The target was a NIPSNAP family containing protein from Desulfosarcina ovata.

Target sequence: MITCYLRYVIDPYKIDQFEEYAKMWIPLVNKFEGTHHGYWLPYEGANNIAIALFSFPSLKAYEEYRMKIAQDEDCQKAFKFKEETRCIKSIERSFMKPLLE

Starting antibody Fv, with the heavy and light chains each numbered sequentially: VH: EVQLQESGPSLVKPSQTLSLTCSVTGDSVEYDYWSWIRKFPGNKLEYMGYIASDGETKYHPSLKSRISITRDTSKNQYYLQLNSVTTEDTATYYCARFSMDYWGQGTSVTVSS VL: DIVLTQSPATLSVTPGDSVSLSCRASQSVYDFLHWYQQKSHESPRLLIKYADERQSGIPSRFSGSGSGTDFTLSINSVETEDFGMYFCQQGSSPPFTFGGGTKLEIK

Predicted complex (target, then binder):
Amino acid sequence: MITCYLRYVIDPYKIDQFEEYAKMWIPLVNKFEGTHHGYWLPYEGANNIAIALFSFPSLKAYEEYRMKIAQDEDCQKAFKFKEETRCIKSIERSFMKPLLE
Amino acid sequence: EVQLQESGPSLVKPSQTLSLTCSVTGDSVEYDYWSWIRKFPGNKLEYMGYIASDGETKYHPSLKSRISITRDTSKNQYYLQLNSVTTEDTATYYCARFSMDYWGQGTSVTVSS
Amino acid sequence: DIVLTQSPATLSVTPGDSVSLSCRASQSVYDFLHWYQQKSHESPRLLIKYADERQSGIPSRFSGSGSGTDFTLSINSVETEDFGMYFCQQGSSPPFTFGGGTKLEIK
Repeated sequence: MITCYLRYVIDPYKIDQFEEYAKMWIPLVNKFEGTHHGYWLPYEGANNIAIALFSFPSLKAYEEYRMKIAQDEDCQKAFKFKEETRCIKSIERSFMKPLLE
Repeated sequence: EVQLQESGPSLVKPSQTLSLTCSVTGDSVEYDYWSWIRKFPGNKLEYMGYIASDGETKYHPSLKSRISITRDTSKNQYYLQLNSVTTEDTATYYCARFSMDYWGQGTSVTVSS
Repeated sequence: DIVLTQSPATLSVTPGDSVSLSCRASQSVYDFLHWYQQKSHESPRLLIKYADERQSGIPSRFSGSGSGTDFTLSINSVETEDFGMYFCQQGSSPPFTFGGGTKLEIK
């Protein structure tokens, strides 16, 4: 089990668009046998940072997910929405080992 | 470590069928997606198609009537068959994992009388 | 078919120079743009996947940027082993396509 950690730098004037984008991905990650743990949005402090966590059984499973989403019609709607809104300035991606006990 | 190796004839006559084998070690042909790519004289690369883990295939539209990609999971191999070849099919042929992080060494195929 | 146009066709540099290679797509490929290196008599080698993600084992002097239609591969302080052909490839829309390549050669 590995967890993908995403740190988004978002446009603070487009947080509503980022929320709409994030809602698209929760079911899409699950569609490709990932487990989406949710998003953490700005509340107090920095107004432009969001975090997401999702897990796959292995890095190979994550790589398969990245390849498959390119061709999926629902994922393409999300890519288009991201491109049109420009709500995300950058993404930092890290893979972590969960420690849950 | 994943390794791929192409094998097959280096010379094929026009109108015949080109048949190539990719032998895979260090990974399972059954549980991944596998591609064929070719490089023409003049450094032009073409993605020919792939076979998915469920056995479904996708082909370049210009090749769809002549190409077949198949596999034998018991031998851990997958295959390219290209029918009715012409001199325009002269190229170096590569097998590669679908993510294209591992490639074979390539096999040069000349189509000539 | 999505056409990928690479420029320049040839780039002559001295080791130690920093360089940028361009790939432009005829329509948006989002982030599904990958970069490969191919040296003489070798197979292509994946350098950058998904526009900006460096493949495992690739030196940090290689980086990628861009999205949509305009993409750049950057090599900070070129080394002698870096000379060869560089290709971009889109994996967004079948048929998947490659650019025509940029030759990086010693000046």

All structures were generated by models, and the effects on binding were predicted from them rather than measured.

Under light p.Ser28Ala/p.Tyr50Met, the interface was predicted to become much weaker than in the starting design, which served as the reference. Light Ser28 in CDR-L1 had hydrogen-bonded to target Glu83, and light Tyr50 in CDR-L2 had packed against target Arg66. The mutant gave up a hydroxyl at one site and an aromatic ring at the other, and could not be placed reliably on the target. Neither change could be blamed individually.

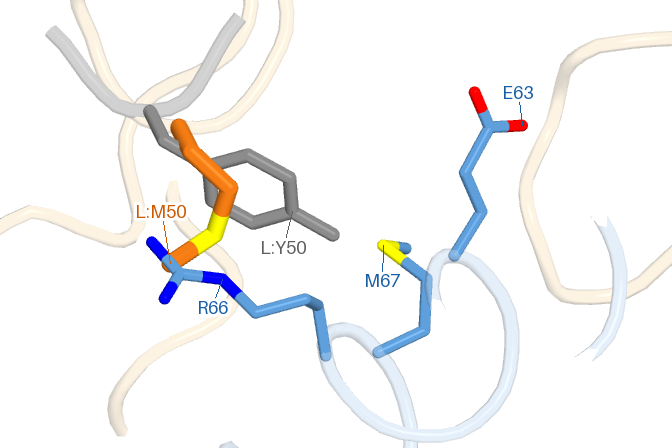
Light p.Tyr50Met near target Glu63, Arg66 and Met67, with the old side chain gray, the new one orange and target residues blue. Each close-up shows one of several predicted models, with close polar atoms joined by dashes; only those that persist from model to model count as bonds in the text.

Once heavy p.Tyr31Ile was introduced, the modelled interaction persisted essentially unaltered. Tyrosine and isoleucine at this CDR-H1 position both only grazed target Lys60 and Glu64, so the ring seemed to contribute little. The reference was retained.

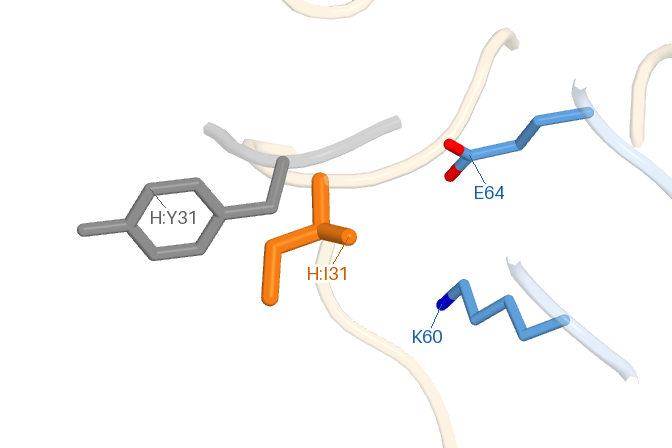
Heavy p.Tyr31Ile beside target Lys60 and Glu64.

With light p.Tyr50Arg, the Fv became a far weaker binder in the prediction. Tyrosine had lain against target Arg66, whereas the mutant had no dependable bound arrangement. An aromatic face suits an arginine neighbour, and replacing it with a second positive charge probably traded packing for repulsion.

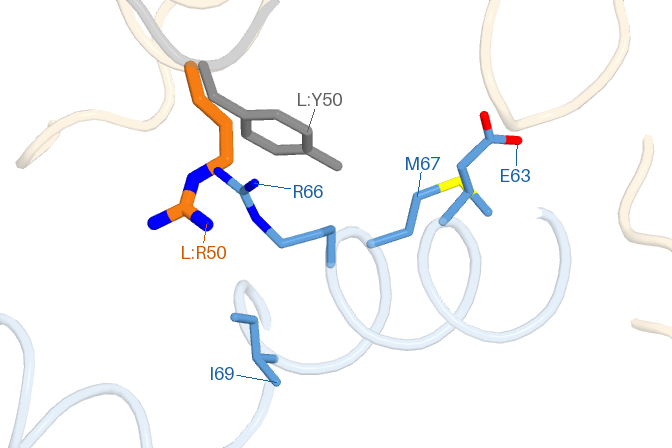
Light p.Tyr50Arg, laid onto the earlier design's pose, with target Glu63, Arg66, Met67 and Ile69.

The computed outcome of light p.Tyr30Ala was a large loss of binding. This CDR-L1 tyrosine had covered target Phe79, Lys80 and Glu83, and without it the model settled on no trustworthy complex. A methyl group presumably could not replace a ring spanning both the phenylalanine and the aliphatic stems of the charged residues.

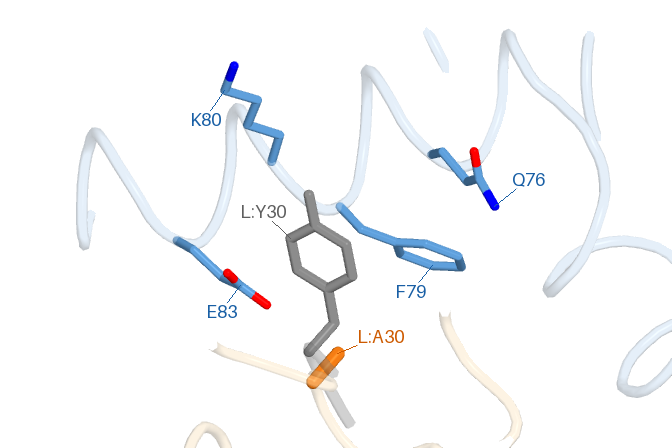
Light p.Tyr30Ala with target Gln76, Phe79, Lys80 and Glu83.

Light p.Ser92Met tied with the reference in predicted binding and was not kept. The CDR-L3 backbone still hydrogen-bonded to target Gln71, and methionine added packing against target Gln76. However, light Gly91 and Phe96 lost their contacts with target Gln71, and light Asp31 lost its salt bridge to target Lys82. These shifts may have cancelled out.

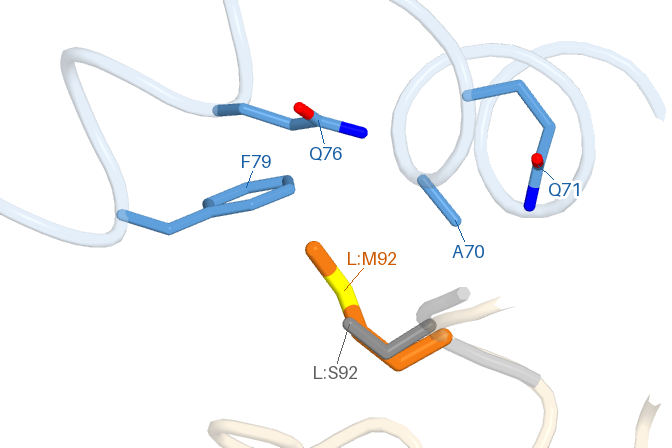
Light p.Ser92Met with target Ala70, Gln71, Gln76 and Phe79.

Under heavy p.Asp32Gly, the predicted interface became stronger, and this mutant became the reference. The CDR-H1 aspartate had packed against target Lys60 and formed a salt bridge with it, but also sat close to the like charge of target Glu64. Glycine merely brushed that glutamate. Relief of repulsion, perhaps helped by greater backbone freedom, apparently outweighed the lost salt bridge.

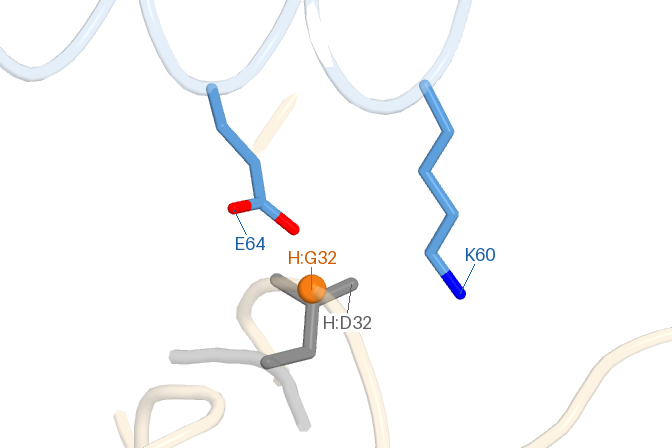
Heavy p.Asp32Gly beside target Lys60 and Glu64.

Once heavy p.Tyr33Phe was introduced, the computed interaction stayed about as strong, leaving the reference in place. In the reference, this CDR-H1 tyrosine packed against target Met67, while phenylalanine also reached target Glu64 and Lys68. The wider contact brought no evident benefit, and the hydroxyl appeared dispensable.

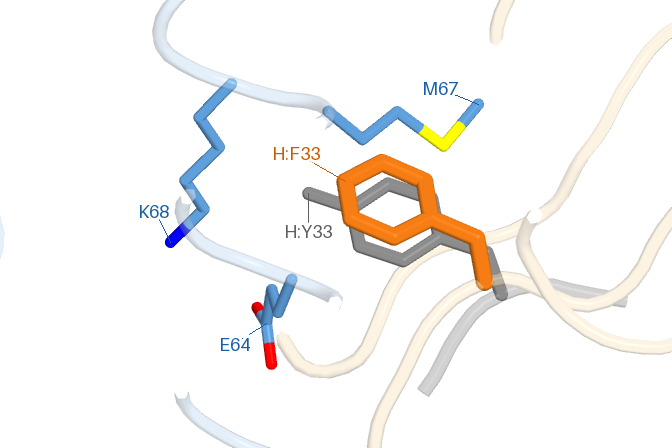
Heavy p.Tyr33Phe with target Glu64, Met67 and Lys68.

Heavy p.Asp27Thr/p.Tyr33Pro made the Fv a weaker predicted binder and was discarded. At heavy position 27 in CDR-H1, a salt bridge to target Lys60 became a hydrogen bond, while proline at heavy 33 still touched target Met67. Heavy Tyr31 gained packing against target Lys60, and heavy Arg97 gained a salt bridge to target Glu63, but these did not compensate. The lost charge, the lost ring or proline's constraint on the loop could each have contributed.

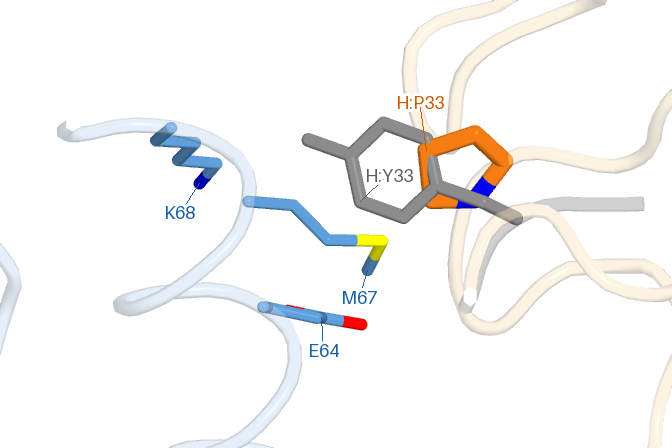
Heavy p.Tyr33Pro with target Glu64, Met67 and Lys68.

The outcome of light p.Tyr30His was a large loss of predicted binding. Histidine still packed against target Phe79 and Glu83 and added a hydrogen bond to the latter, but no longer covered target Lys80. Together with the alanine result, this suggested that the site needed a broad packing surface, which a smaller, more polar ring could not supply.

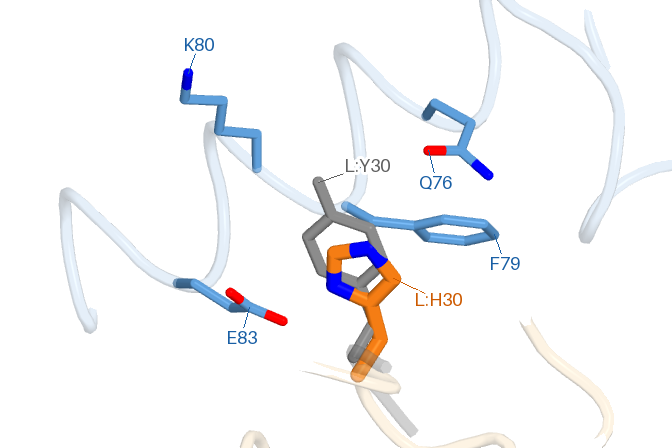
Light p.Tyr30His with target Gln76, Phe79, Lys80 and Glu83.

Heavy p.Tyr31Ser held the advantage over the reference in computed binding and replaced it, carrying heavy Gly32 along. Where tyrosine had only skimmed target Lys60 and Glu64, serine hydrogen-bonded to the lysine, and heavy Asp27 gained packing against it too. Since isoleucine had made no difference here, the gain probably reflected a short polar side chain able to meet the lysine's amino group.

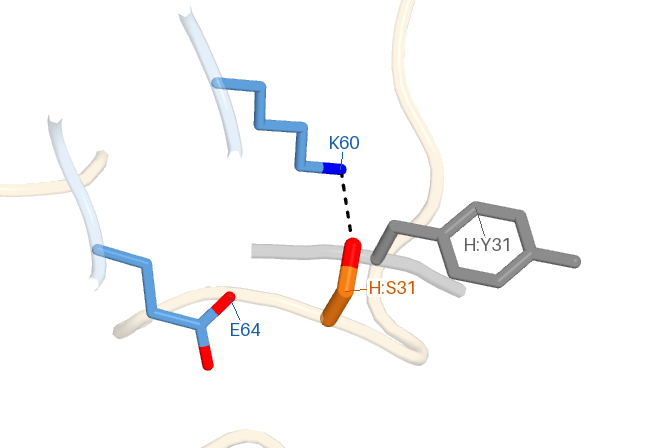
Heavy p.Tyr31Ser beside target Lys60 and Glu64.

Under heavy p.Lys58His/light p.Glu53Thr, the modelled interface became much weaker. Heavy position 58 in CDR-H2 had no stable target contact with either residue. Light Glu53 in CDR-L2 had formed salt bridges with target Arg66 on a helix and Arg93 on a strand, and threonine kept neither. Light Asp31 switched its salt bridge from target Lys82 to Arg66. Removing the acid shared by both arginines was the likelier cause, although that change was not tested alone.

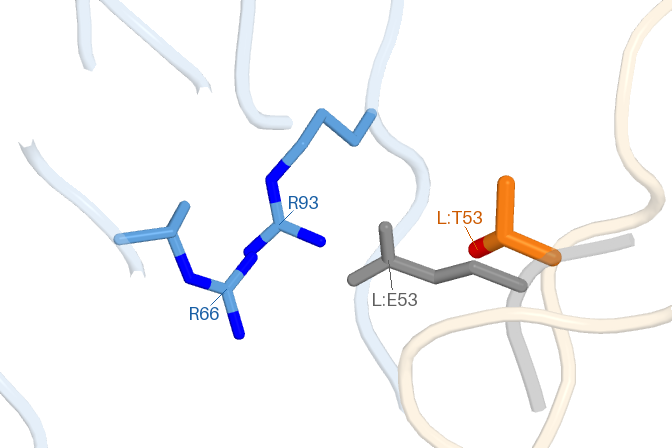
Light p.Glu53Thr with target Arg66 and Arg93.

Once heavy p.Tyr50Leu/light p.Phe32Tyr was introduced, the predicted interaction weakened. Heavy Tyr50 in CDR-H2 had made no lasting contact, and leucine only grazed target Met67. Tyrosine at light 32 in CDR-L1 preserved the packing against target Ala70 and Phe79, and added both packing against target Arg66 and a hydrogen bond to its backbone. Meanwhile, light Asp31 again moved from target Lys82 to Arg66, and heavy Asp27 stopped packing against target Lys60. These rearrangements may have offset the new contacts, but the two changes could not be separated.

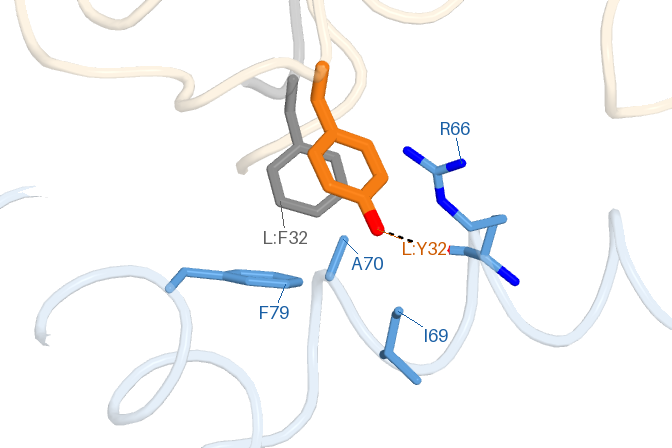
Light p.Phe32Tyr with target Arg66, Ile69, Ala70 and Phe79.

With light p.Ser92Thr, the Fv was expected to bind neither more tightly nor more weakly, so the reference stood. By this stage light Ser92 made only glancing contact with target Ala70, Gln71 and Gln76, as did threonine. Like methionine earlier, this pointed to a tolerant position at the edge of the interface.

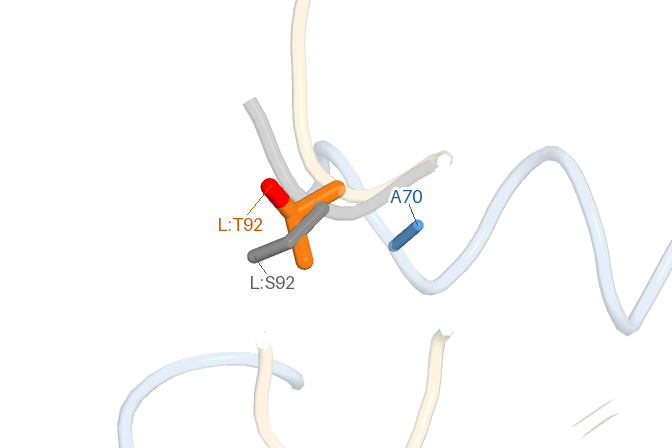
Light p.Ser92Thr beside target Ala70.

The computed outcome of heavy p.Phe98Leu/light p.Pro94Leu was no real change in binding, and neither was adopted. Leucine at heavy 98 in CDR-H3 kept the packing against target Met67 but lost that against target Lys60. Leucine at light 94 in CDR-L3 rested on target Gln71, as proline had. Nonpolar replacements seemed adequate at both sites, though opposing effects could not be excluded.

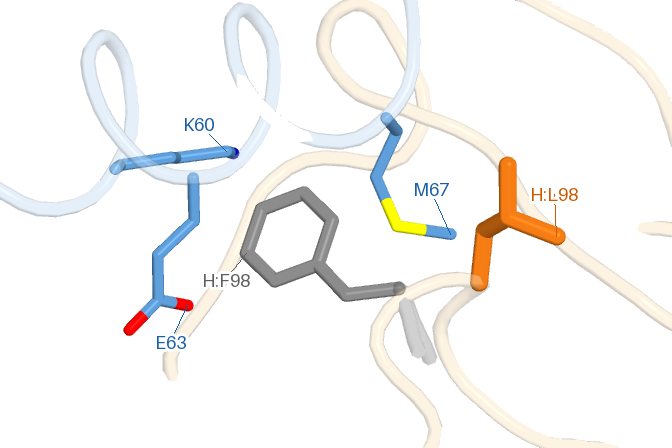
Heavy p.Phe98Leu with target Lys60, Glu63 and Met67.

Heavy p.Tyr33Phe, repeated now that heavy Ser31 was present, tied with the reference in predicted binding and was set aside. Both rings packed against target Met67 and Lys68. This supported the inference that the ring, rather than its hydroxyl, did the work.

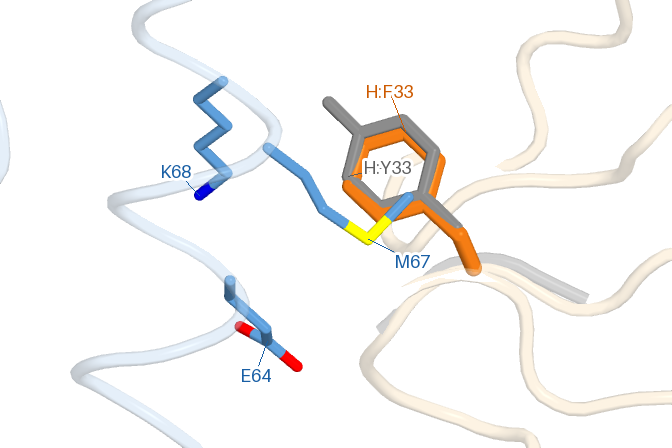
Heavy p.Tyr33Phe in the heavy Ser31 background, with target Glu64, Met67 and Lys68.

Under heavy p.Ser53Asp/light p.Tyr30Phe, the interface was predicted to become weaker. Heavy Ser53 in CDR-H2 had hydrogen-bonded to target Glu64, whereas aspartate only brushed target Lys68. Phenylalanine at light 30 retained the packing against target Phe79, Lys80 and Glu83. Elsewhere, light Tyr50 gained a hydrogen bond to the backbone of target Met67 and light Phe96 packed against target Gln71, while heavy Ser28 lost its backbone hydrogen bond to target Lys60 and heavy Tyr33 left target Met67. Replacing a hydrogen-bond donor with an acid near a glutamate was the more plausible culprit, but a role for the missing tyrosine hydroxyl remained possible.

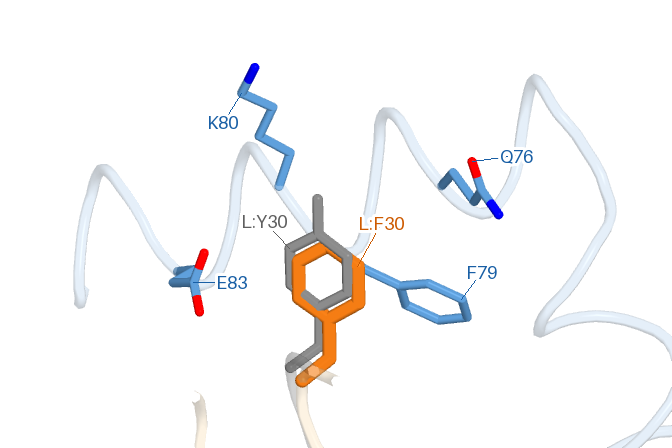
Light p.Tyr30Phe with target Gln76, Phe79, Lys80 and Glu83.

Once light p.Tyr50Glu was introduced, the modelled interaction weakened. Glutamate replaced the ring's packing against target Arg66 with a salt bridge, but light Glu53 lost its own bridge to that arginine. New packing of light Phe96 against target Met67 did not make up the difference. The two acids apparently competed for one partner. Every mutant lacking light Tyr50 had fared worse, suggesting that the ring mattered beyond any charge preference.

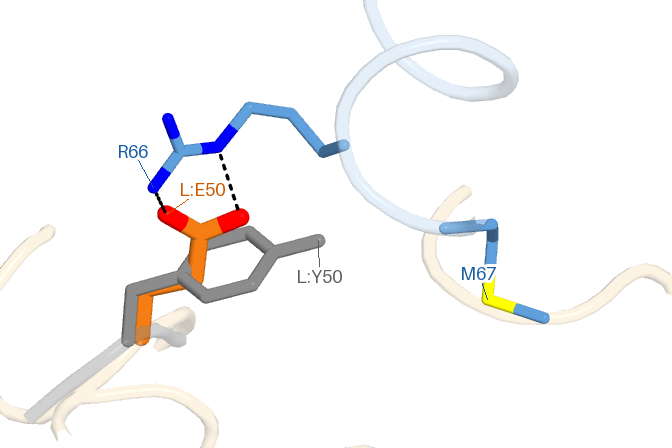
Light p.Tyr50Glu with target Arg66 and Met67.

With heavy p.Met100Pro/light p.Ser93Gln, the Fv became a tighter predicted binder, and both changes entered the reference. Neither heavy 100 in CDR-H3 nor light 93 in CDR-L3 held a consistent target contact before or after. Heavy Phe98, however, gained packing against target Glu63 and Glu64. Proline may have shaped CDR-H3 to present that ring better, but direct contacts did not explain the gain, and neither change could be credited alone.

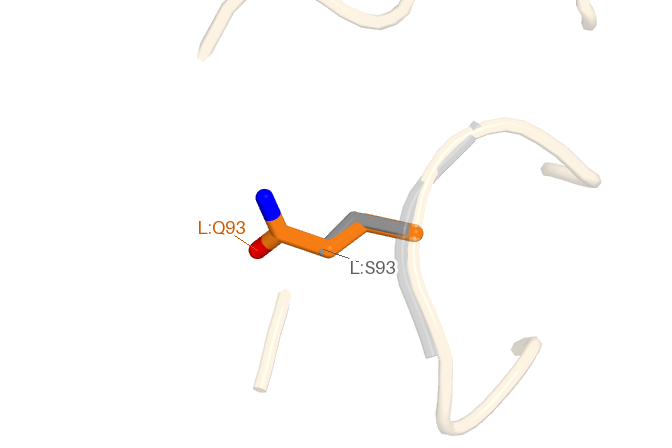
Light p.Ser93Gln, with no target residue close enough to be drawn.

The best design combined heavy p.Tyr31Ser/p.Asp32Gly/p.Met100Pro with light p.Ser93Gln. It had a confidently modelled interface and was predicted to bind far better than the starting Fv.

Final sequence: VH: EVQLQESGPSLVKPSQTLSLTCSVTGDSVESGYWSWIRKFPGNKLEYMGYIASDGETKYHPSLKSRISITRDTSKNQYYLQLNSVTTEDTATYYCARFSPDYWGQGTSVTVSS VL: DIVLTQSPATLSVTPGDSVSLSCRASQSVYDFLHWYQQKSHESPRLLIKYADERQSGIPSRFSGSGSGTDFTLSINSVETEDFGMYFCQQGSQPPFTFGGGTKLEIK

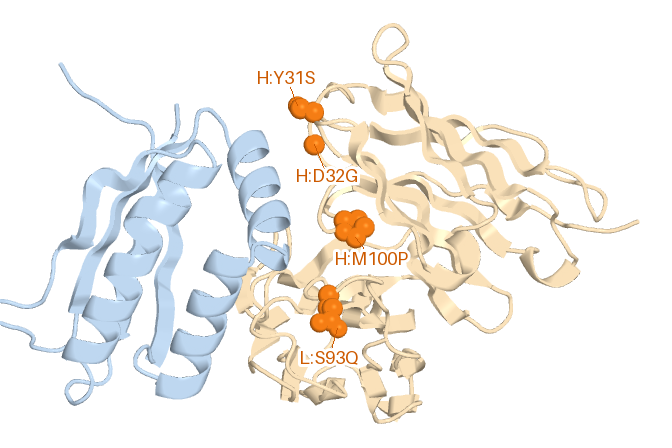
The whole final complex, with the target pale blue, the binder pale orange and the side chains that differ from the start as orange spheres.

Overall, the predictions favored a light chain that laid large aromatic rings on the target's helices, with light Tyr30 across target Phe79, Lys80 and Glu83 and light Tyr50 against target Arg66. They also appeared to favor an acid at light 53, bridging target Arg66 and Arg93. Light Phe32 on target Ala70 and Phe79 and light Asp31 at target Lys82 supported this part of the interface.

On the heavy chain, the predictions favored a small polar residue at 31 to meet target Lys60, and glycine over aspartate at 32. Heavy Asp27 paired with target Lys60 and heavy Ser53 with target Glu64, though both were altered only alongside other changes. Target Met67 suited nonpolar cover, from either tyrosine or phenylalanine at heavy 33 and from phenylalanine, or possibly leucine, at heavy 98. Heavy Pro100 and light Gln93 were supported only as a pair, and light 92 was permissive.

The predictions argued against shrinking light 30, putting either charge at light 50, removing the acid at light 53 and placing acids near target Glu64. A new salt bridge or hydrogen bond was generally a poor trade when it cost aromatic packing or displaced an existing partner.